The target is the polymerase beta nucleotidyltransferase domain-containing protein: MKKDYIKYWKEHQQRLKREGAVLSEMAMGDAKKIAHFLRENYRCGDVYLIGSLLDRERFSASSDIDLVVKGLPKQKYFSMLAEIRDITQFSVDVIPYEDANKLMREVVEKEGICLCVARRQVRITGQ

The starting antibody Fv, numbered sequentially along each chain, is: VH: EVQLVQSGAEVKKPGASVKVSCKASGYFFLGFRMHWVRQAPGQGLEWIGGINTLNGPPFYRRKFQGRVTMTADTSTSTVYMELSSLRSEDTAVYYCARLDTNRGNGLDYWGQGTLVTVSS VL: DVQVTQSPSSLSASVGDRVTITCRSSQSLRYYPGYYRLSWYLHKPGKAPQLLIYEASNRFSGVPDRFSGSGSGTDFTLTISSLQPEDFATYYCQQSRRSPLTFGQGTKVEIK

Predicted structure:
């Protein structure tokens, strides 16, 4: 292995980290927009962020936005997913909290971040 | 400065295919979707579809389903639209346009347009 | 599909006139309370369309303040407060609340 190859590989990894940082910032903004959208249009309760977005250093173009949602009307689940795809470029996984098993509920409680709506939010725009 | 530069005009016979390119510059390519809109002579604007630049599935208007393919090359920041089984009514100016989810899914920057002429 | 219908289809006006164009949607375009997935574009022959207004009422960067958008739910209006020579063009509304994205049929603004 040549020294030039090692340098190239390191520069490539640094570029991927910079792109991942931008993507994680965008995904966090989109997660907040989705949380507000769900509360306004589906009257759901708390929305929790879990999964890979919690570790922003490892977030990449292939990473998902993972949400656990309390009080989501199940009969509207697939139409809700279709609407979310208009909010973000990222793949989004939405798990109704009421359907989560004990392990998932423990993950939410130990690691999840509540995407709480600001009290006097008038408009939600992307970041 | 955001720029979308499209490939040049094409003349095709019925039944052929056309592939139009749209090269983006001046912004973070992976942050925005690319959409395609056409205008036939004497007609209004017609949405064809869009593509997610994070390798998500494309979205096609139903009338084009099965005849249109949209792809993206992130290494060159270029989006392509291929329309097959061309008919004379496909004669139009084809535009790429960037969709901004932070501006109400508005189409904020447009390419210069590519005239596609389909004639016998 | 969500249909958007513009009125009028064309109009003639003089420089300095106030021009009003309406757009009616077959379904509500509400995204958030007070915010609607409705955009307005200007299109001149031989040029690409230009975004004027997004989210019903917000001017896009570089758009003169003589352009304003208003409306709610299903009924929207584009207003040009004092028409300028460069404003003679075709104007389109477009909804982005539901796939497929749909445009109005256009309103041609011509010089009297």
């Amino acid at each position: 292995m040549k020294k030039d190859y090692i340098k190239y590989w390191k520069e490539h990894q640094q570029r991927l980290k910079r792109e991942g940082a931008v993507l994680s910032e965008m995904a966090m903004g989109d997660a907040k927009k989705i949380a507000h959208f769900l509360r306004e249009n589906y009257r759901c309760g708390d929305v929790y962020l879990i999964g890979s977005l919690l570790d922003r250093e490892r977030f990449s173009a292939s990473s998902d936005i993972d949400l656990v949602v309390k009080g989501l009307p199940k009969q509207k689940y697939f139409s809700m997913l279709a609407e979310i795809r208009d909010i973000t470029q990222f793949s989004v996984d939405v798990i109704p909290y009421e359907d989560a098993n004990k392990l998932m509920r423990e993950v939410v409680e130990k690691e999840g971040i509540c995407l709480c709506v600001a009290r006097r939010q008038v408009r939600i725009t992307g970041q | 400065e955001v720029q979308l530069v499209q490939s040049g005009a094409e003349v095709k016979k019925p039944g052929a295919s056309v592939k139009v390119s749209c090269k983006a510059s001046g912004y973070f390519f992976l942050g925005f979707r690319m959409h395609w809109v056409r205008q036939a002579p004497g007609q209004g604007l017609e949405w064809i579809g869009g593509i997610n630049t994070l390798n998500g599935p494309p979205f096609y208007r139903r009338k084009f389903q099965g005849r249109v393919t949209m792809t993206a090359d992130t290494s060159t920041s270029t989006v392509y639209m291929e329309l097959s089984s061309l008919r004379s009514e496909d004669t139009a100016v084809y535009y790429c346009a960037r969709l901004d989810t932070n501006r109400g899914n508005g189409l904020d920057y447009w390419g210069q347009g590519t005239l596609v002429t389909v004639s016998s | 599909d969500v249909q958007v219908t513009q009125s009028p289809s064309s109009l003639s006006a003089s420089v300095g006139d106030r021009v009003t164009i309406t757009c009616r949607s077959s379904q509500s375009l509400r995204y958030y309370p007070g915010y609607y997935r409705l955009s307005w574009y200007l299109h001149k022959p031989g040029k690409a369309p230009q975004l004027l207004i997004y989210e019903a009422s917000n001017r896009f960067s570089g758009v003169p303040d003589r352009f304003s958008g208003s409306g709610s739910g299903t009924d929207f209006t584009l207003t040009i407060s004092s028409l300028q020579p460069e404003d003679f063009a075709t104007y389109y509304c477009q909804q982005s609340r539901r796939s497929p994205l749909t445009f109005g049929q256009g309103t041609k603004v011509e010089i009297k």

All structures and outcomes here come from computation, not from experiment.

## VL Y32->R

VL Y32->R is likely a setback. The tyrosine rests against target H36, F37 and I124 and hydrogen bonds to the backbone of K33. The mutant cannot be placed reliably, but a charged side chain probably suits this partly nonpolar patch poorly. The starting design remains the template, the best design so far.

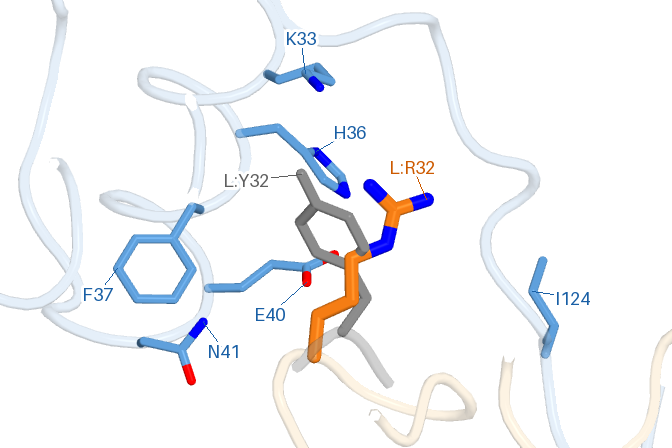
VL Y32->R near target K33, H36, F37 and I124, with the old side chain gray, the new one orange and target residues blue. Only one of the repeated predictions is pictured each time, with dashes for its possible hydrogen bonds; only those that persist from model to model count as bonds in the text.

## VH N102->D / VL N58->S

With VH N102->D / VL N58->S, the predicted interaction keeps roughly the template's strength. VH N102 hydrogen bonds to target K33, and aspartate turns this into a salt bridge. VL position 58 has no lasting contact with the target as either residue.

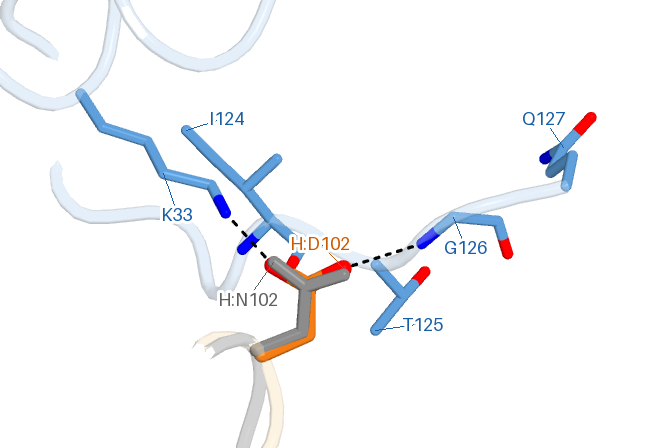
VH N102->D beside target K33 and I124 through Q127.

## VH N102->D

For VH N102->D alone, the computed consequence for complex formation is no real difference. The salt bridge to target K33 appears again. Its attraction may be offset by the cost of stripping water from charged groups, and the template keeps asparagine.

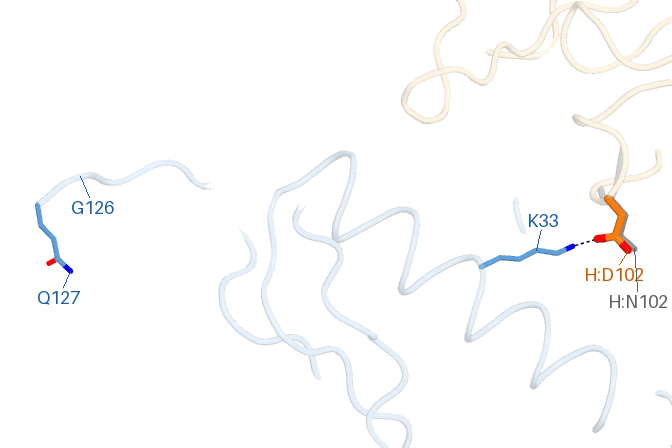
VH N102->D with target K33, G126 and Q127.

## VH T53->H

VH T53->H is likely a major setback. Threonine hydrogen bonds to target Q89 through both its backbone and its side chain, whereas the mutant yields no trustworthy binding arrangement. A bulky ring probably cannot fit where the small hydroxyl group reaches.

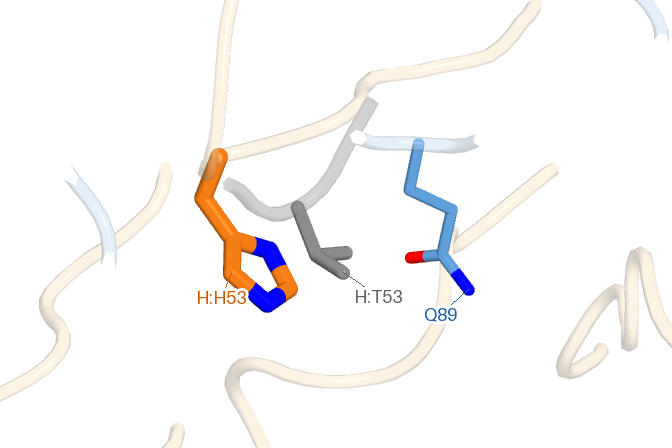
VH T53->H next to target Q89.

## VH G31->A / VH L54->K

The VH G31->A / VH L54->K mutant is predicted to bind far more weakly than the template. VH L54 nestles against target A61, Q89 and F90, while VH G31 only grazes M26 and Q89. The mutant's placement is uncertain. Either a charge in leucine's niche or crowding at the glycine could be responsible.

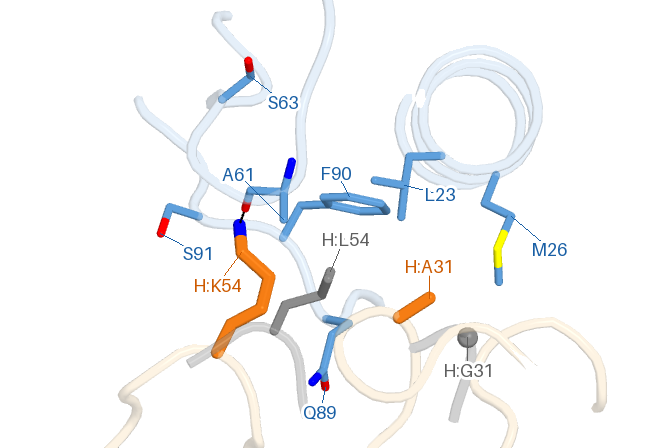
VH G31->A / VH L54->K among target M26, A61, Q89 and F90.

## VL Y35->R

VL Y35->R makes little difference to modelled complex formation. The tyrosine only brushes target R123, and arginine finds no stable partner, so this position seems to contribute little.

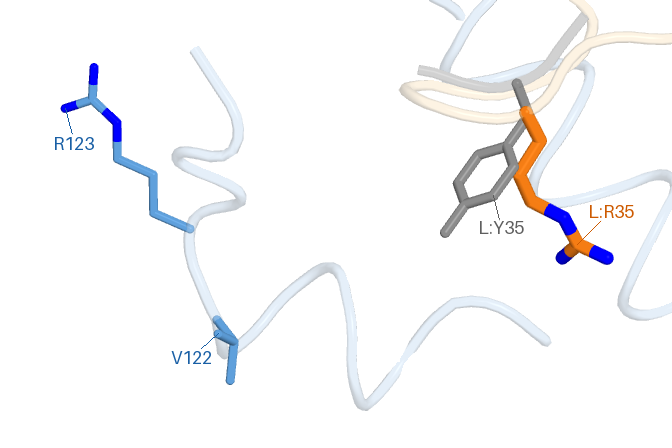
VL Y35->R near target V122 and R123.

## VH T101->L

VH T101->L is likely an improvement. In CDR-H3, threonine lies against target I87, while leucine lies against T88. The larger nonpolar side chain may fill this space better, even though VH R33 loses its backbone hydrogen bond to target Q89 and VL P33 loses contact with target E40. This mutant becomes the template.

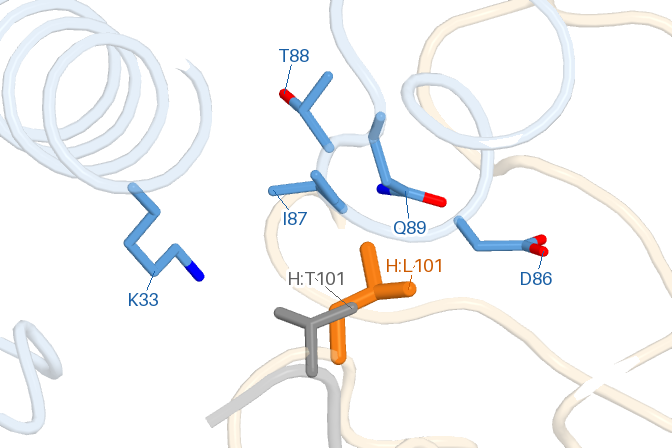
VH T101->L with target K33, I87, T88 and Q89.

## VH G31->F / VL Y35->S

With VH G31->F / VL Y35->S, the predicted interaction loses strength against the template. Glycine scarcely reaches the target, whereas the new ring covers V22, L23 and M26. However, VH F28 loses its hold on target L23 and M26, suggesting that the rings compete for one surface. New hydrogen bonds to target Q89 apparently do not compensate. VL position 35 stays out of contact, although its share is not tested separately.

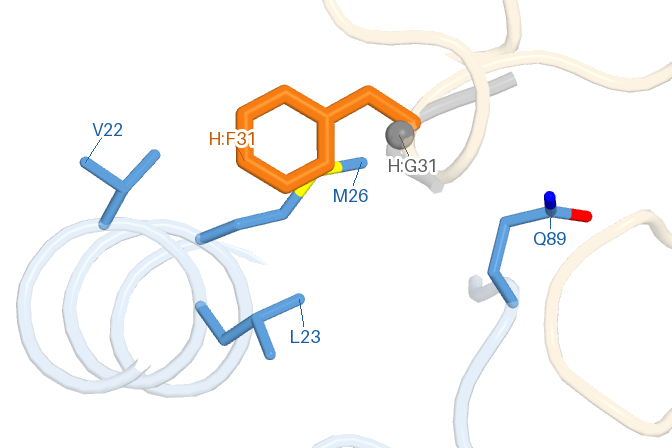
VH G31->F beside target V22, L23, M26 and Q89.

## VH F32->Y

VH F32->Y leaves predicted complex formation about unchanged. Both rings only skim target Q89, and the added hydroxyl gains no bond to the target.

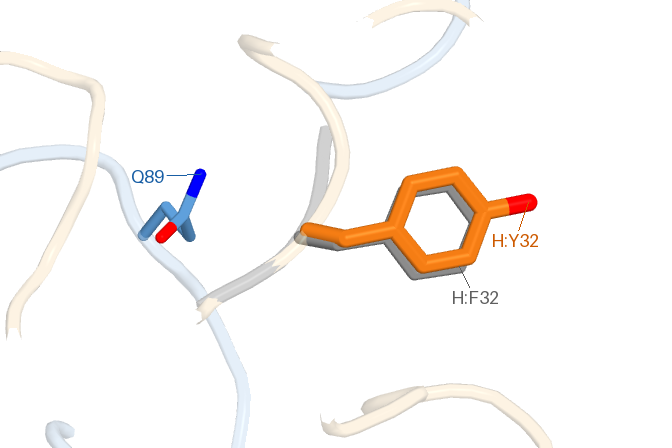
VH F32->Y near target Q89.

## VH N52->Q / VH N102->Q

VH N52->Q / VH N102->Q is likely a step backward. Each mutation lengthens an amide side chain by one carbon. VH Q102 retains the hydrogen bond to target K33, but VH Q52, though still touching target Q89, loses the bond to its backbone. That loss is the more plausible cause, despite a new contact between VH F59 and target R85.

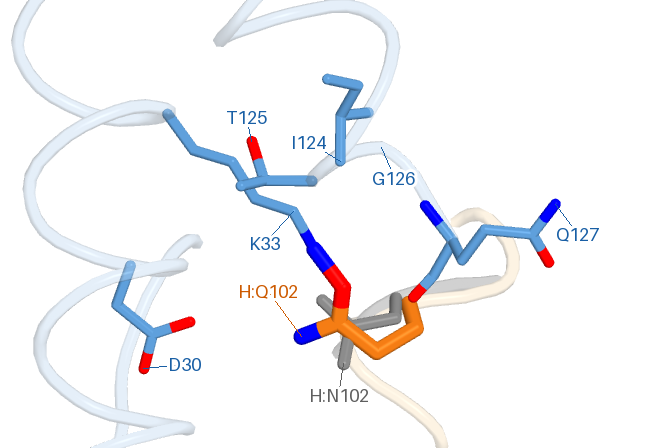
VH N102->Q with target D30, K33 and I124 through Q127.

## VH R33->D / VL Y32->N

The VH R33->D / VL Y32->N mutant is expected to bind much more weakly than the template. VH R33 hydrogen bonds to the target backbone at R85 and T88 and leans on Q89, while VL Y32 covers target H36 and F37. No dependable model of the mutant complex emerges. Aspartate cannot donate arginine's hydrogen bonds, and asparagine offers little nonpolar surface, so both may hurt.

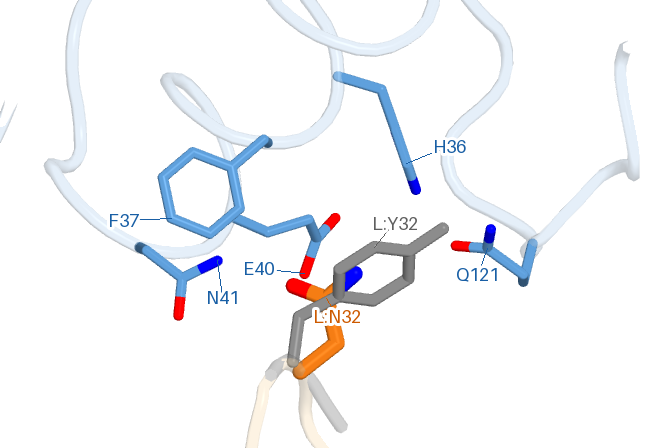
VL Y32->N, laid onto the template's pose, near target H36, F37, E40 and N41.

## VH F32->W

For VH F32->W, the computed consequence for complex formation is a large loss. Tryptophan, like phenylalanine, hardly meets target Q89. VH R33 even regains its backbone bond to Q89, and VH L101 picks up target I87. The contacts do not explain this result.

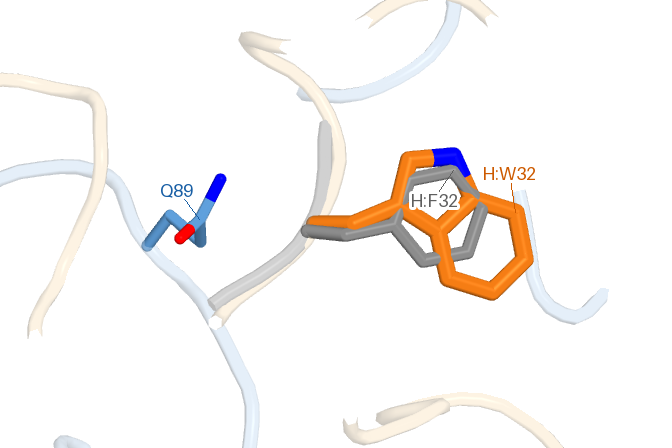
VH F32->W beside target Q89.

## VL Y35->T / VL R37->N

VL Y35->T / VL R37->N is likely a wash. VL position 35 remains unengaged, and VL R37 gives up only a glancing contact with target D86. VH L101 again reaches target I87, with no evident net benefit.

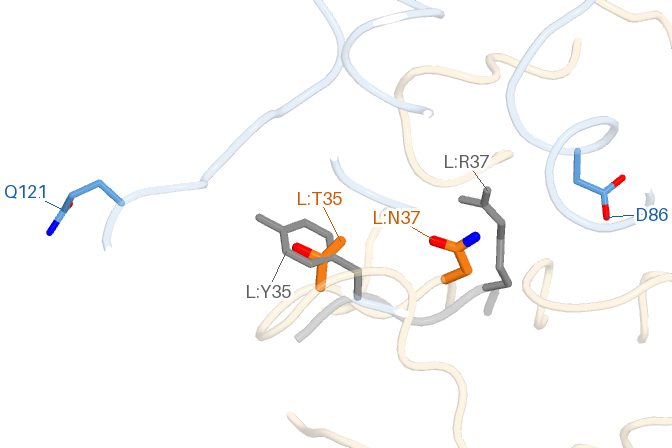
VL Y35->T / VL R37->N with target D86 and Q121.

## VL Y31->F / VL Y32->L

With VL Y31->F / VL Y32->L, the predicted interaction gains strength over the template. VL F31 preserves the packing against target F37 and I87 and the backbone bond to N41, so the hydroxyl seems dispensable. VL L32 touches target H36 and E40, where tyrosine touches H36 and F37. Elsewhere, VL P33 recovers target E40, and VH L101 gains contact with target I87 and a backbone bond to K33. The trimmer nonpolar pair may let both loops settle more closely. Both mutations enter the template.

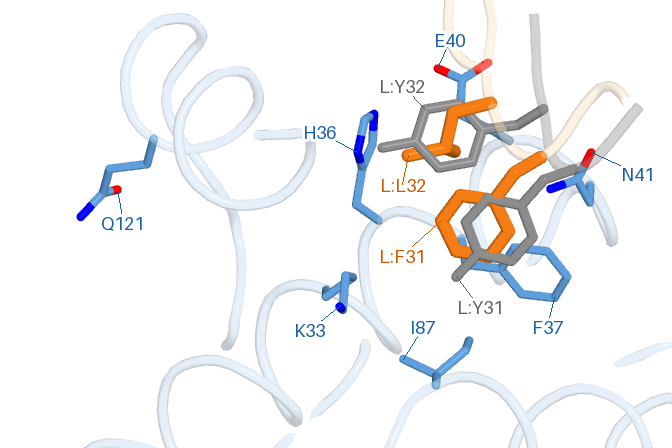
VL Y31->F / VL Y32->L among target H36, F37, E40, N41 and I87.

## VH N55->R / VH G106->A

VH N55->R / VH G106->A brings a predicted gain in complex formation. VH N55 has no steady partner, but the longer arginine forms a salt bridge with target D64, hydrogen bonds to S91 and the A61 backbone, and lies against S62. Around target Q89, VH F32, R33 and N52 gain hydrogen bonds, while VH T53 loses its backbone bond and VH R33 its packing. VH position 106 remains out of contact. Arginine is the likelier contributor, though an indirect effect of alanine cannot be excluded. Both are carried forward.

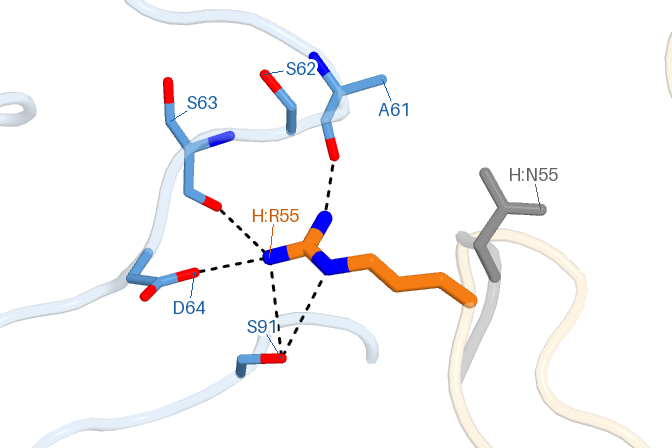
VH N55->R with target A61, S62, D64 and S91.

## VH R33->D / VL L32->Q

VH R33->D / VL L32->Q is likely a setback. VH D33 still hydrogen bonds to target Q89, but lacks arginine's salt bridge to D86 and its bonds to the R85 and T88 backbone. It also brings negative charge toward an acidic residue. VL Q32 trades target H36 and E40 for F37, and other contacts with target K33 and Q89 lapse. Either mutation could contribute, and neither is kept.

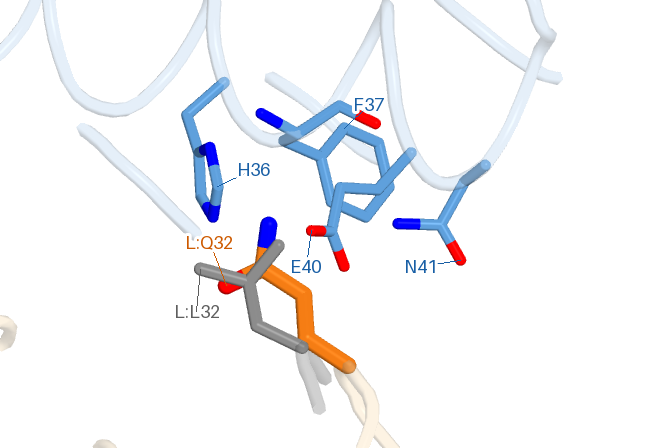
VL L32->Q near target H36, F37, E40 and N41.

## The resulting design

The best design carries VH N55->R / VH T101->L / VH G106->A / VL Y31->F / VL Y32->L and is predicted to bind far better than the start, with a confidently modelled interface.

Its sequence is: VH: EVQLVQSGAEVKKPGASVKVSCKASGYFFLGFRMHWVRQAPGQGLEWIGGINTLRGPPFYRRKFQGRVTMTADTSTSTVYMELSSLRSEDTAVYYCARLDLNRGNALDYWGQGTLVTVSS VL: DVQVTQSPSSLSASVGDRVTITCRSSQSLRFLPGYYRLSWYLHKPGKAPQLLIYEASNRFSGVPDRFSGSGSGTDFTLTISSLQPEDFATYYCQQSRRSPLTFGQGTKVEIK

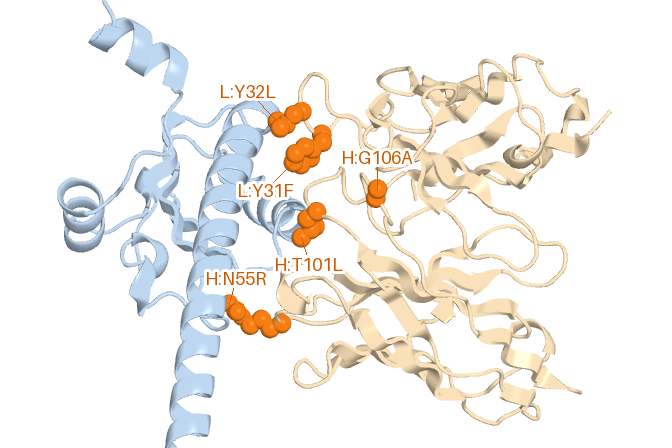
The final complex, with the target pale blue, the binder pale orange and side chains that differ from the start as orange spheres.

The predictions favor a binder that surrounds target Q89 with hydrogen bonds, using the short polar side chains of VH N52 and T53 and the CDR-H1 backbone. They favor arginine at VH 33 and 55, where it reaches both target backbone and an acidic residue, D86 or D64 respectively. Nonpolar side chains suit VH 54 against target F90, VH 101 against I87 and T88, and VL 31 and 32 along the helix bearing H36 and F37. VH F28 on the target's V22 to M26 patch, and salt bridges from VL R30 to target E40 and VL R97 and R98 to E83, also support the modelled interface but are never varied.

The predictions argue against larger side chains at VH 31, 52 and 53, tryptophan at VH 32, aspartate at VH 33, lysine at VH 54, and charged or amide side chains at VL 32. Several of these preferences rest on paired mutations and so remain tentative. Little is expected from varying VL 35 or adding a negative charge at VH 102.